Side-chain swaps in an antibody Fv against flavorubredoxin

The surface covered by the binder centred on two cysteine-bearing loops, with exposed backbone and hydrophobic side chains in the middle and acidic residues at the edges. It belonged to a rubredoxin-like sequence from the anaerobic nitric oxide reductase flavorubredoxin of Clostridiaceae. All structures and binding effects described here were predicted by computation, and none was measured in a laboratory.

Target sequence: MDPAGYEVVPEAPSPIPSESATPMNTEMPTYVCTVCGYVYDPVAGDPDNGVDPGTPWEEVPSDWTCPLCGVGKDQFEQN

Starting antibody Fv: VH: QVQLVQSGAEVRKPGASTKVSCKASGYDFDKSHIHWVRQAPGQGLEWMGIIRLGSGSTTYAQKLQGRVTMTRDTSTSTVYMELSSLRSEDTAVYYCARTPTPTSSGPLLQEYWGQGTLVTVSS VL: QSVLTQPSSVSGTPGQRVTISCSGSSSPSNIPLVNWYQQLPGTAPKLLIYGSSKRPSGVPDRFSGSKSGTSASLAISGLQSEDEADYYCAAVDISLLSFVFGGGTKLTVL

Here is the predicted structure of the unmutated complex.
Amino acid sequence: MDPAGYEVVPEAPSPIPSESATPMNTEMPTYVCTVCGYVYDPVAGDPDNGVDPGTPWEEVPSDWTCPLCGVGKDQFEQN
Amino acid sequence: QVQLVQSGAEVRKPGASTKVSCKASGYDFDKSHIHWVRQAPGQGLEWMGIIRLGSGSTTYAQKLQGRVTMTRDTSTSTVYMELSSLRSEDTAVYYCARTPTPTSSGPLLQEYWGQGTLVTVSS
Amino acid sequence: QSVLTQPSSVSGTPGQRVTISCSGSSSPSNIPLVNWYQQLPGTAPKLLIYGSSKRPSGVPDRFSGSKSGTSASLAISGLQSEDEADYYCAAVDISLLSFVFGGGTKLTVL
């Protein structure tokens, strides 16, 4: 679908629109396994298990498990 | 470089308590977590529990529940493990160990372990 | 509580491939992943394998791990005299939310 305008809006330098909603914290928080201590870091993701870098915790699939010990997301807490 | 340096060897009598320290350096203390693992002479490894250094929350091995307490002091980057009501079977080398964390630039790193602290319980 | 059973000892000669088994006493779904540690004499343990089959940085690829059902295995190919050590499997039992080590296996290099 064509954008409605050719508006001179320079799409390439489009800033990080990330400041839109509610950027109370510009860094995505990490989450730690309460059982084994593995830290899920959204910047790194878990790409060997299908979680790309840049994936916030809320977008990590519900069936994802700790790559060190195998517990589910319900055993993780926010740092 | 991350280091975990433990307090020195101790000799205790049965019924006493021991408190082993583990001082961390070279890393962001609040985002790391510490396991405690012990090893009796000539025996295998036994997990004792974990302390989460950001919150201070803990999980202990069921066999030690009620006798073990783990605490941390963020101002000195030090973790403590206290074991009470000591028995001769508590004679062991006590290790603190830090679970590796991923970074944006690297794979999982090796775990970092303290040098171990021998606690001898003898009458 | 879950038990991880290992043979008490295994042996091999330089250049051989040896395996060390680790058998869980509970359902495979309770112990989804197994890790392996090497402990050289007089030293703290070192993580060799995590997530059943992955190596941390610096661990050579002649160390490999696998898991099938309730059993896990550490394989060491191209055995070297420096591999003489104690080896422990370890896991979290997710029904207990507790970490457990196997009893350990002494590897002797003949």
């Amino acid at each position: 679908m064509d954008p409605a305008g050719y508006e001179v809006v320079p799409e390439a330098p489009s800033p990080i629109p990330s400041e839109s909603a509610t950027p109370m914290n510009t860094e995505m928080p990490t989450y730690v396994c309460t059982v084994c201590g593995y830290v899920y870091d959204p910047v790194a993701g878990d790409p060997d298990n299908g979680v790309d870098p840049g994936t916030p915790w809320e977008e990590v699939p519900s069936d994802w498990t700790c790559p060190l010990c195998g517990v589910g997301k319900d055993q993780f807490e926010q740092n | 470089q991350v280091q975990l340096v433990q307090s020195g060897a101790e000799v205790r009598k049965p019924g006493a308590s021991t408190k082993v320290s583990c001082k961390a350096s070279g890393y962001d203390f609040d985002k790391s977590h510490i396991h405690w693992v012990r090893q009796a002479p000539g025996q295998g490894l036994e997990w004792m529990g974990i302390i989460r250094l950001g919150s201070g929350s803990t999980t202990y091995a069921q066999k030690l529940q009620g006798r073990v307490t783990m605490t941390r002091d963020t101002s000195t980057s030090t973790v403590y493990m206290e074991l009470s009501s000591l028995r001769s079977e508590d004679t062991a080398v006590y290790y603190c160990a830090r679970t590796p964390t991923p970074t944006s630039s690297g794979p999982l790193l090796q775990e970092y372990w303290g040098q171990g602290t021998l606690v001898t319980v003898s009458s | 509580q879950s038990v991880l059973t290992q043979p008490s000892s295994v042996s091999g000669t330089p250049g051989q491939r040896v395996t060390i088994s680790c058998s869980g006493s509970s359902s495979p779904s309770n112990i989804p992943l197994v890790n392996w540690y090497q402990q050289l004499p007089g030293t703290a343990p070192k993580l060799l394998i995590y997530g059943s089959s992955k190596r941390p940085s610096g661990v050579p690829d002649r160390f490999s791990g696998s898991k099938s059902g309730t059993s896990a295995s550490l394989a060491i190919s191209g055995l070297q005299s420096e591999d003489e050590a104690d080896y422990y499997c370890a896991a979290v039992d997710i029904s207990l939310l507790s970490f457990v080590f196997g009893g350990g296996t002494k590897l002797t290099v003949l």

Numbering runs sequentially along each chain and follows no antibody scheme. Binder residues are marked heavy or light, and unmarked residues are the target's. Each trial made two swaps in the incumbent, the best design up to that point.

Trial 1 made light Leu33Val + light Tyr50Lys. The leucine lay against the target's Pro67, Cys69 and Gly70, and the tyrosine, a framework residue, against Leu68. With these swaps in place, predicted binding fell, and the starting design was retained. The variant could not be placed reliably on the target, so its contacts were unknown. Shortening one side chain and charging the other may have stripped hydrophobic cover from this target loop.

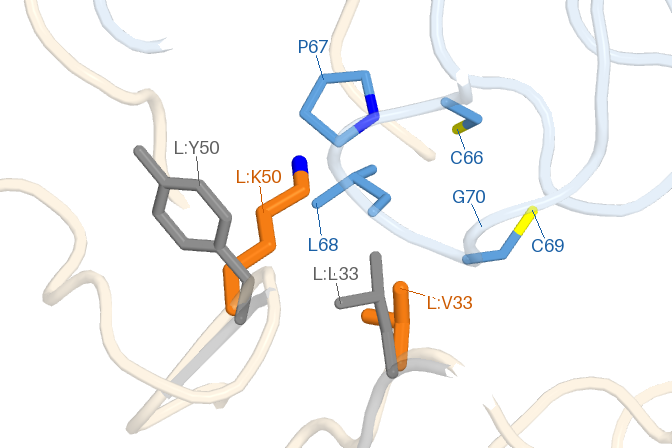
Light Leu33Val + light Tyr50Lys are overlaid on the earlier pose beside Cys66 to Gly70, with old side chains gray, new ones orange and target residues blue. Here and below, any dashes link polar atoms that lie close in one sampled model; the text follows the consensus of the predictions, so the two can differ.

Trial 2 made light Gly51Met + light Val92Tyr. The glycine, in CDR-L2, grazed Pro67 and Leu68, while the valine, in CDR-L3, rested on Val35 and Cys69. Compared with the incumbent, the variant was predicted to bind worse and was discarded. No dependable bound structure emerged. Both swaps added bulk close to the target, so crowding was a plausible cause.

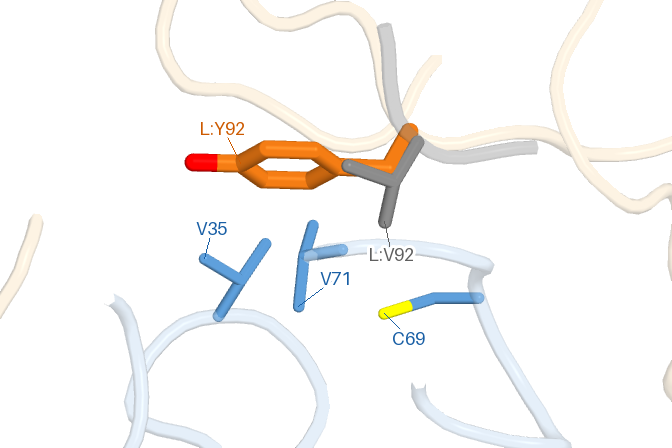
Light Val92Tyr is overlaid on the earlier pose near the target's Val35, Cys69 and Val71.

Trial 3 made heavy His33Leu + heavy Pro107Gln. The histidine, in CDR-H1, touched Val32 and Gly37, whereas the proline, in CDR-H3, had no lasting contact. The pair seemed to enhance predicted affinity greatly, and the variant became the incumbent. The leucine settled against Cys36 and Gly37, and the glutamine found no regular partner. An aliphatic side chain may have fitted this patch better than a rigid ring, although removing the proline could also have relaxed CDR-H3.

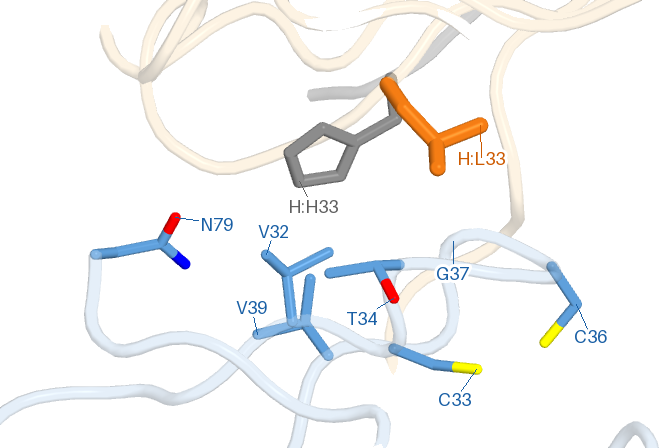
Heavy His33Leu is shown with target residues including Val32, Cys36 and Gly37.

Trial 4 made heavy Ser55Arg + light Leu97Met. The serine, in CDR-H2, just reached Glu77, and the leucine, in CDR-L3, leaned on Val35 and Gln75. For predicted binding, the pair was very harmful, and it was dropped. Yet the arginine formed a salt bridge with Glu77, and the methionine kept the leucine's partners while adding Val71. These contacts did not explain the loss, though ordering long, flexible side chains can cost more than their contacts repay.

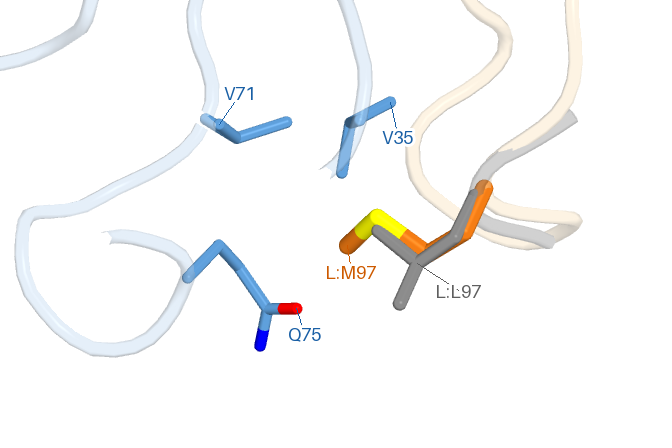
Light Leu97Met is shown with the target's Val35, Val71 and Gln75.

Trial 5 made heavy Leu33Asn + heavy Ser105Gly. The leucine sat on Cys36 and Gly37, and the CDR-H3 serine brushed Pro47. Applied to the incumbent, the pair was about neutral for computed binding and was not adopted. The asparagine hydrogen-bonded to the backbone of Gly37, and the glycine skimmed Asp48. Hydrogen bonds also appeared from heavy Ser57 to Glu77 and from heavy Thr59 to the backbone of Thr34. Polar contacts may thus have made up for lost packing.

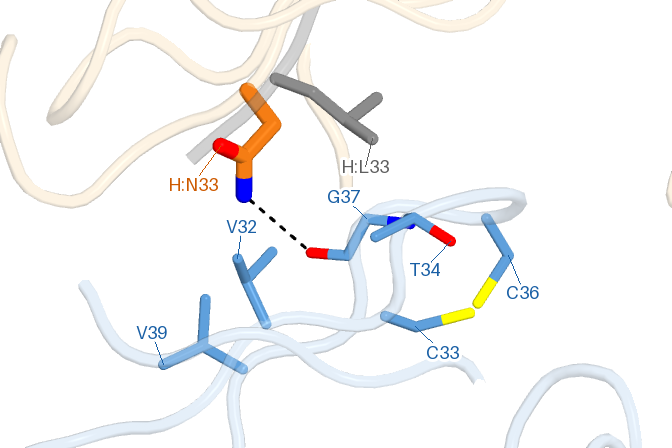
Heavy Leu33Asn is shown with target residues including Thr34, Cys36 and Gly37.

Trial 6 made heavy Leu53Pro + heavy Gly106Ser. The leucine, in CDR-H2, had no consistent target partner, and the glycine, in CDR-H3, only grazed Pro47. With these swaps in place, predicted binding rose, and both were carried forward. The proline did not engage the target, and the serine scarcely met Ala44. Elsewhere, heavy Thr99, heavy Pro100 and heavy Thr101 gained packing against Cys36, Leu68 and Val39 respectively, while heavy Leu108 left Tyr38. The benefit was probably indirect, through a reseating of CDR-H3.

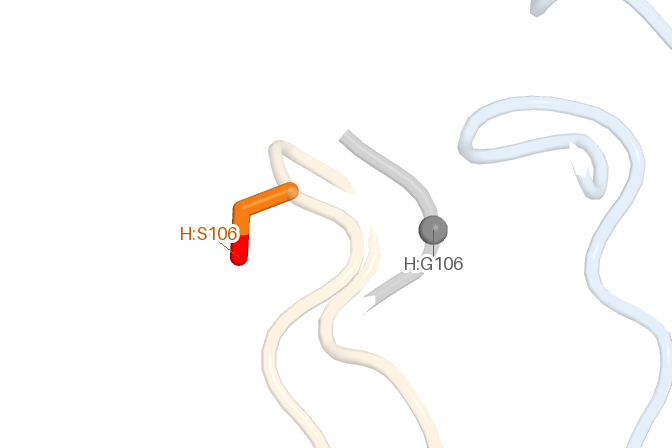
Heavy Gly106Ser is shown with the old binder overlaid on the new pose and no target residue near enough to draw.

Trial 7 made heavy Ser32Thr + light Tyr50Gln. The CDR-H1 serine lightly touched Val39, and the tyrosine covered Leu68. Set against the incumbent, the variant had poorer computed binding and was rejected. The glutamine still met Leu68, but the threonine held no contact and the binder shifted. Light Lys54 gained Leu68 and light Phe99 gained Val35, while heavy Lys31 lost Asn79 and heavy Leu33 lost Val32, contacts present in the incumbent. Together with trial 1, this suggested that Leu68 preferred an aromatic neighbour, although neither trial changed the tyrosine alone.

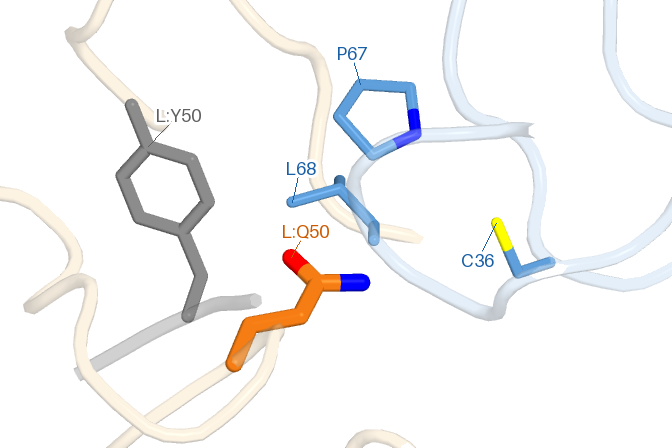
Light Tyr50Gln is shown with the target's Cys36, Pro67 and Leu68.

Trial 8 made heavy Ser104Trp + light Ile94Met. The CDR-H3 serine skimmed Val43 and Ala44, and the CDR-L3 isoleucine pressed on Val71. The pair seemed to leave modelled affinity intact, and the incumbent stayed. The methionine preserved the Val71 contact, while the tryptophan found no stable resting place on the target. Its large ring presumably added little because it was not buried there.

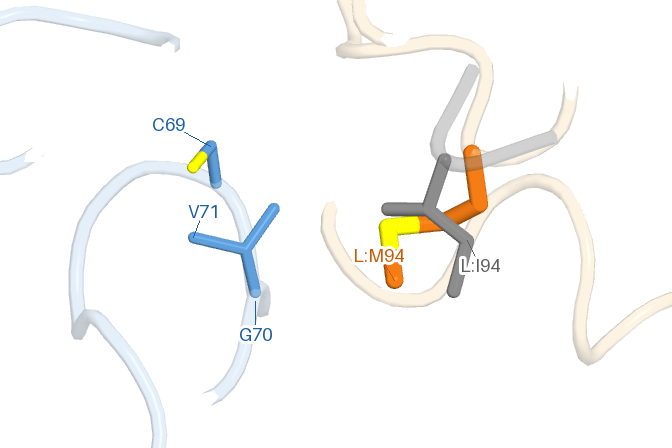
Light Ile94Met is shown with the target's Cys69, Gly70 and Val71.

Trial 9 made heavy Thr99Asp + heavy Ser104Lys, both in CDR-H3. The threonine lay against Cys36 and Gly37, and the serine was at the fringe of Val43 and Ala44. For expected binding, the pair was severely damaging, and it was discarded. The bound arrangement was too uncertain to read. Since heavy position 104 had accepted tryptophan, suspicion fell on the aspartate, which would bring a charge into the centre of the interface, but the lysine could not be cleared.

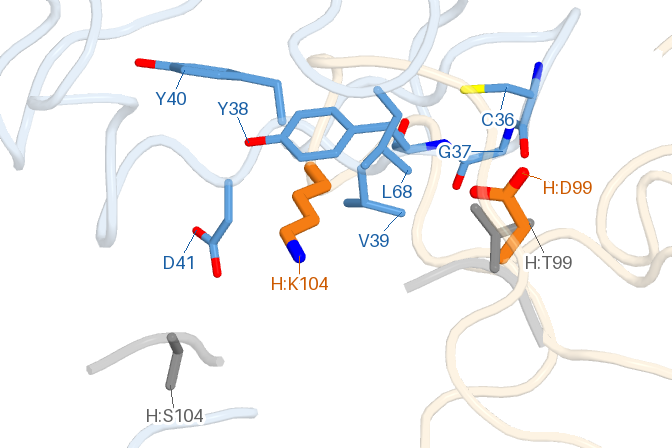
Heavy Thr99Asp + heavy Ser104Lys are overlaid on the earlier pose near the target's Cys36 to Asp41 and Leu68.

Trial 10 made heavy Arg52Asn + heavy Gln107Asn. The CDR-H2 arginine formed a salt bridge with Glu77 and a hydrogen bond to the backbone of Gln78, while the glutamine brushed the target's Ala44, Pro47 and Pro53. Applied to the incumbent, the pair disfavored predicted binding and was not kept. Heavy Asn52 offered only a hydrogen bond to Glu77, heavy Asn107 rested on Pro47, and heavy Thr99 lost its packing against Cys36. Losing the arginine's charge and reach was the likeliest cause.

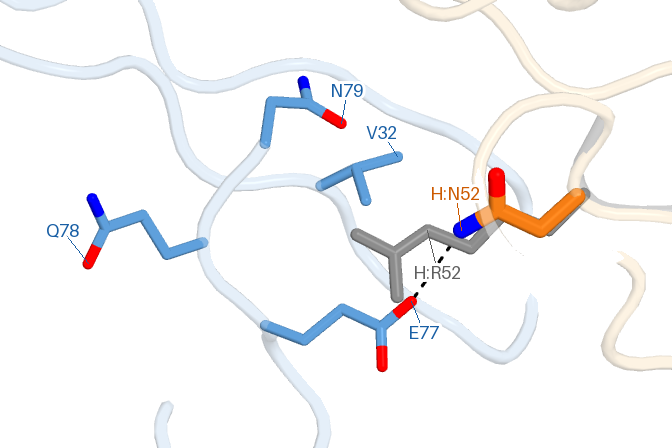
Heavy Arg52Asn is shown with the target's Val32, Glu77, Gln78 and Asn79.

Trial 11 made light Ser52Asn + light Phe99Pro. The CDR-L2 serine had no persistent contact, and the CDR-L3 phenylalanine touched Cys36. With these swaps in place, computed binding rose, and the variant became the incumbent. Neither new residue held on to the target, so direct contacts did not account for the gain. The proline may have steadied CDR-L3, but its effect was not separated from the asparagine's.

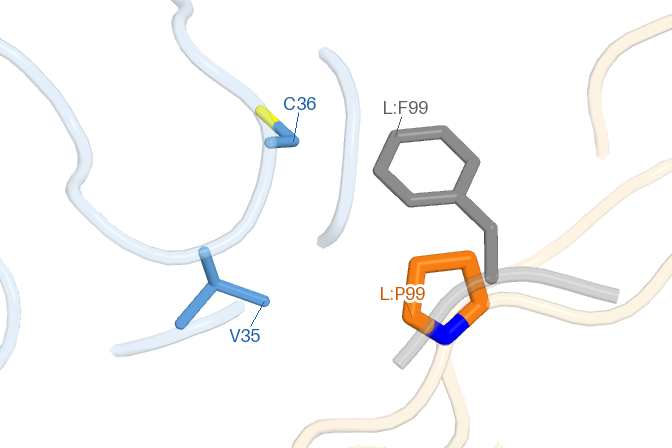
Light Phe99Pro is shown with the target's Val35 and Cys36.

Trial 12 made heavy Thr99Ser + heavy Thr101Ser. The first threonine lay on Cys36 and Gly37 and hydrogen-bonded to the Cys36 backbone, and the second leaned on Val39. Weighed against the incumbent, the variant was predicted to bind about equally and was not adopted. Heavy Ser99 kept the hydrogen bond and Gly37 but lost packing against Cys36. Heavy Ser101 hardly reached Val39, and light Pro32 left Gly70. The two methyl groups apparently mattered little while the hydrogen bond survived.

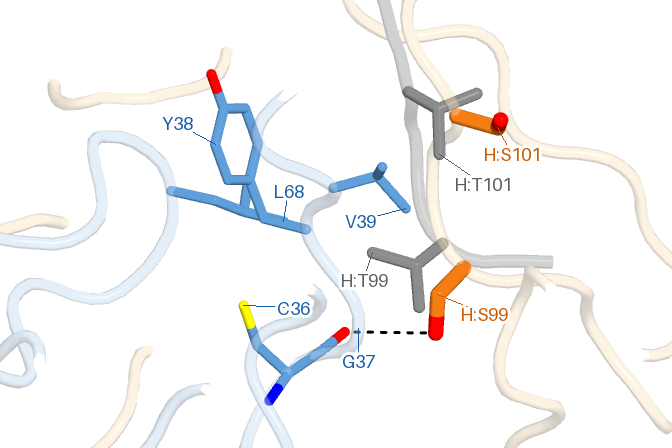
Heavy Thr99Ser + heavy Thr101Ser are shown with the target's Cys36 to Val39 and Leu68.

Trial 13 made heavy Leu33Glu + heavy Leu109Thr. The first leucine now covered Val32, Thr34 and Gly37, and the second, in CDR-H3, met Leu68. The pair seemed to diminish predicted affinity and was dropped. The glutamate kept Val32 and Gly37 and hydrogen-bonded to the Gly37 backbone, but the threonine lost Leu68. Heavy Ser106 gained Pro47 and heavy Leu108 gained Tyr38 and Leu68, while heavy Thr99 and heavy Thr101 lost packing against Cys36 and Val39 respectively. Asparagine had been tolerated at heavy position 33, so the cost probably came from adding negative charge near an acidic target, from rearranging CDR-H3, or from both.

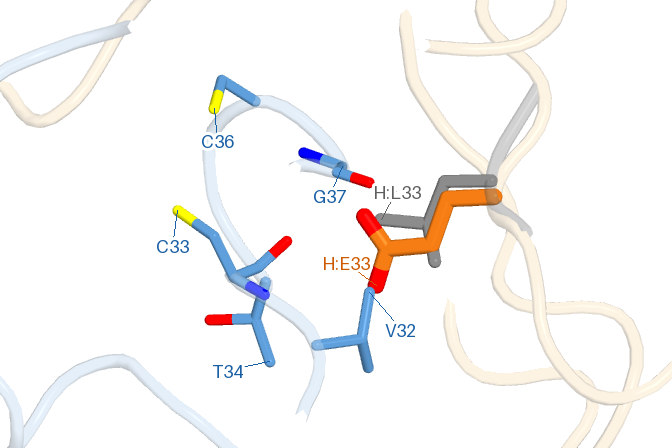
Heavy Leu33Glu is shown with target residues including Val32, Thr34 and Gly37.

Trial 14 made heavy Ser104Gln + light Val92Pro. The serine grazed Asp41 and Val43, and the valine spanned both cysteine loops at Val35 and Cys69. For modelled binding, the pair was strongly detrimental, and the incumbent stood. The glutamine had no settled contact, and the proline retained only Cys69. Heavy Leu33 also lost Thr34, heavy Ile50 lost Cys36 and light Ile94 lost Val71. Proline at this position may have distorted CDR-L3 and loosened the fit of both chains.

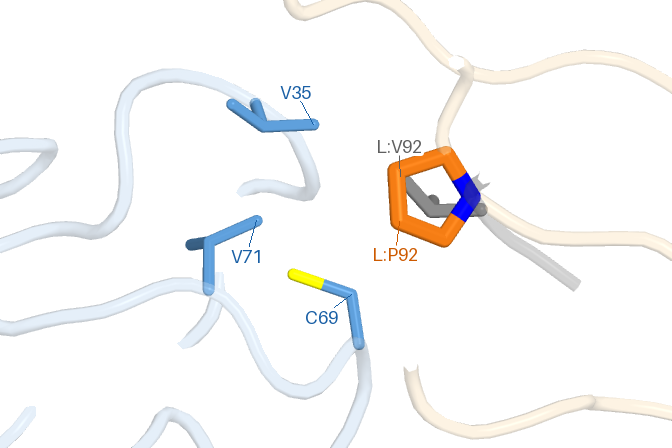
Light Val92Pro is shown with the target's Val35, Cys69 and Val71.

Trial 15 made light Pro32Leu + light Lys54Leu. The CDR-L1 proline rested on Gly70, and the CDR-L2 lysine formed a salt bridge with Asp48. Applied to the incumbent, the pair disfavored computed binding and was rejected. Light Leu32 still met Gly70, but light Leu54 had no partner. Packing was also lost between heavy Thr99 and Cys36, light Ile94 and Val71, and light Leu97 and Gln75. Either the missing salt bridge or a more flexible CDR-L1 could have been responsible.

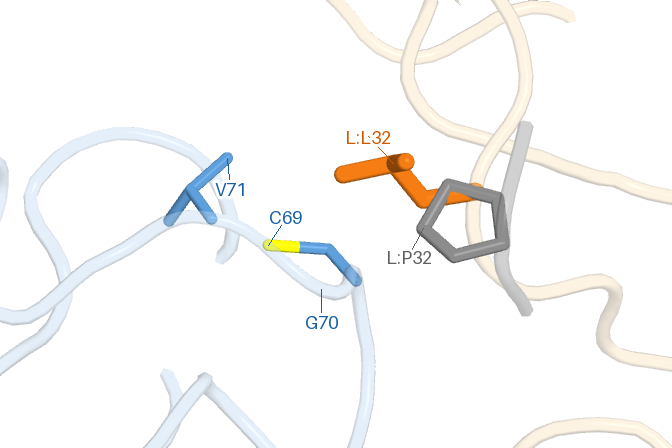
Light Pro32Leu is shown with the target's Cys69, Gly70 and Val71.

Trial 16 made heavy Ser104Phe + light Ile94Val. The serine lay just within reach of Asp41 and Val43, and the isoleucine sat against Val71. With these swaps in place, predicted binding stayed about level, and neither was kept. The valine touched Gly70 and Val71, while the phenylalanine did not engage. As in trial 8, another hydrophobic side chain apparently served Val71 equally well.

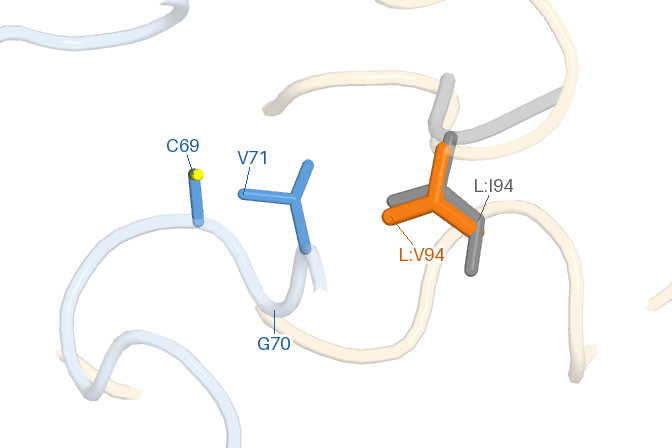
Light Ile94Val is shown near the target's Cys69, Gly70 and Val71, with the old binder overlaid on the new pose.

The best design overall came from trial 11 and carried heavy His33Leu + heavy Leu53Pro + heavy Gly106Ser + heavy Pro107Gln + light Ser52Asn + light Phe99Pro. It was predicted to bind far better than the starting design, with moderate confidence in the modelled interface.

Final sequence: VH: QVQLVQSGAEVRKPGASTKVSCKASGYDFDKSLIHWVRQAPGQGLEWMGIIRPGSGSTTYAQKLQGRVTMTRDTSTSTVYMELSSLRSEDTAVYYCARTPTPTSSSQLLQEYWGQGTLVTVSS VL: QSVLTQPSSVSGTPGQRVTISCSGSSSPSNIPLVNWYQQLPGTAPKLLIYGNSKRPSGVPDRFSGSKSGTSASLAISGLQSEDEADYYCAAVDISLLSPVFGGGTKLTVL

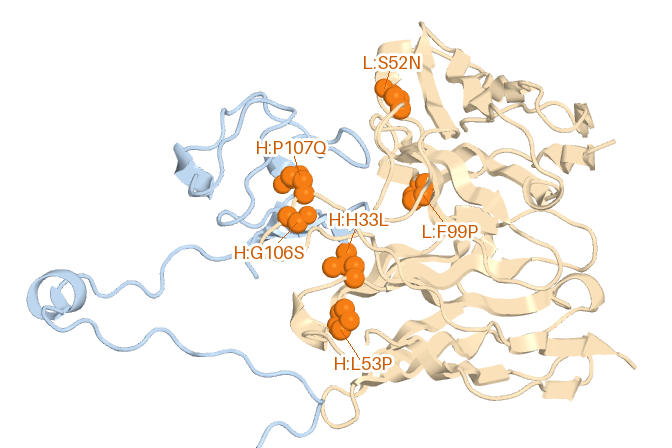
The whole final complex is shown with the target pale blue, the binder pale orange and the side chains that differ from the start as orange spheres.

Because the swaps came in pairs, preferences at single positions remained inferences. Around the target's Cys36 and Gly37, the predictions favored uncharged side chains of modest size: leucine or asparagine at heavy 33, and threonine or serine at heavy 99, which joined heavy His35 in hydrogen-bonding to the Cys36 backbone. Over Val35 and the loop from Pro67 to Val71, they favored hydrophobic cover from light Leu33, light Tyr50, light Val92, light Leu97 and heavy Leu109, with isoleucine, methionine or valine at light 94. At the acidic edges, they favored positive charge, with heavy Arg52 facing Glu77 and light Lys54 facing Asp48.

The predictions went against designs with acidic residues at heavy 33 or 99, polar replacements for light Tyr50, or tyrosine or proline at light 92. Aromatic bulk at heavy 104 brought no evident gain, and a further salt bridge to Glu77 was no guarantee of one. Prolines at heavy 53 and light 99, clear of the target, accompanied improvements. Overall, the predictions favored a snug, uncharged centre flanked by the existing salt bridges, with some freedom to reshape the loops that supported it.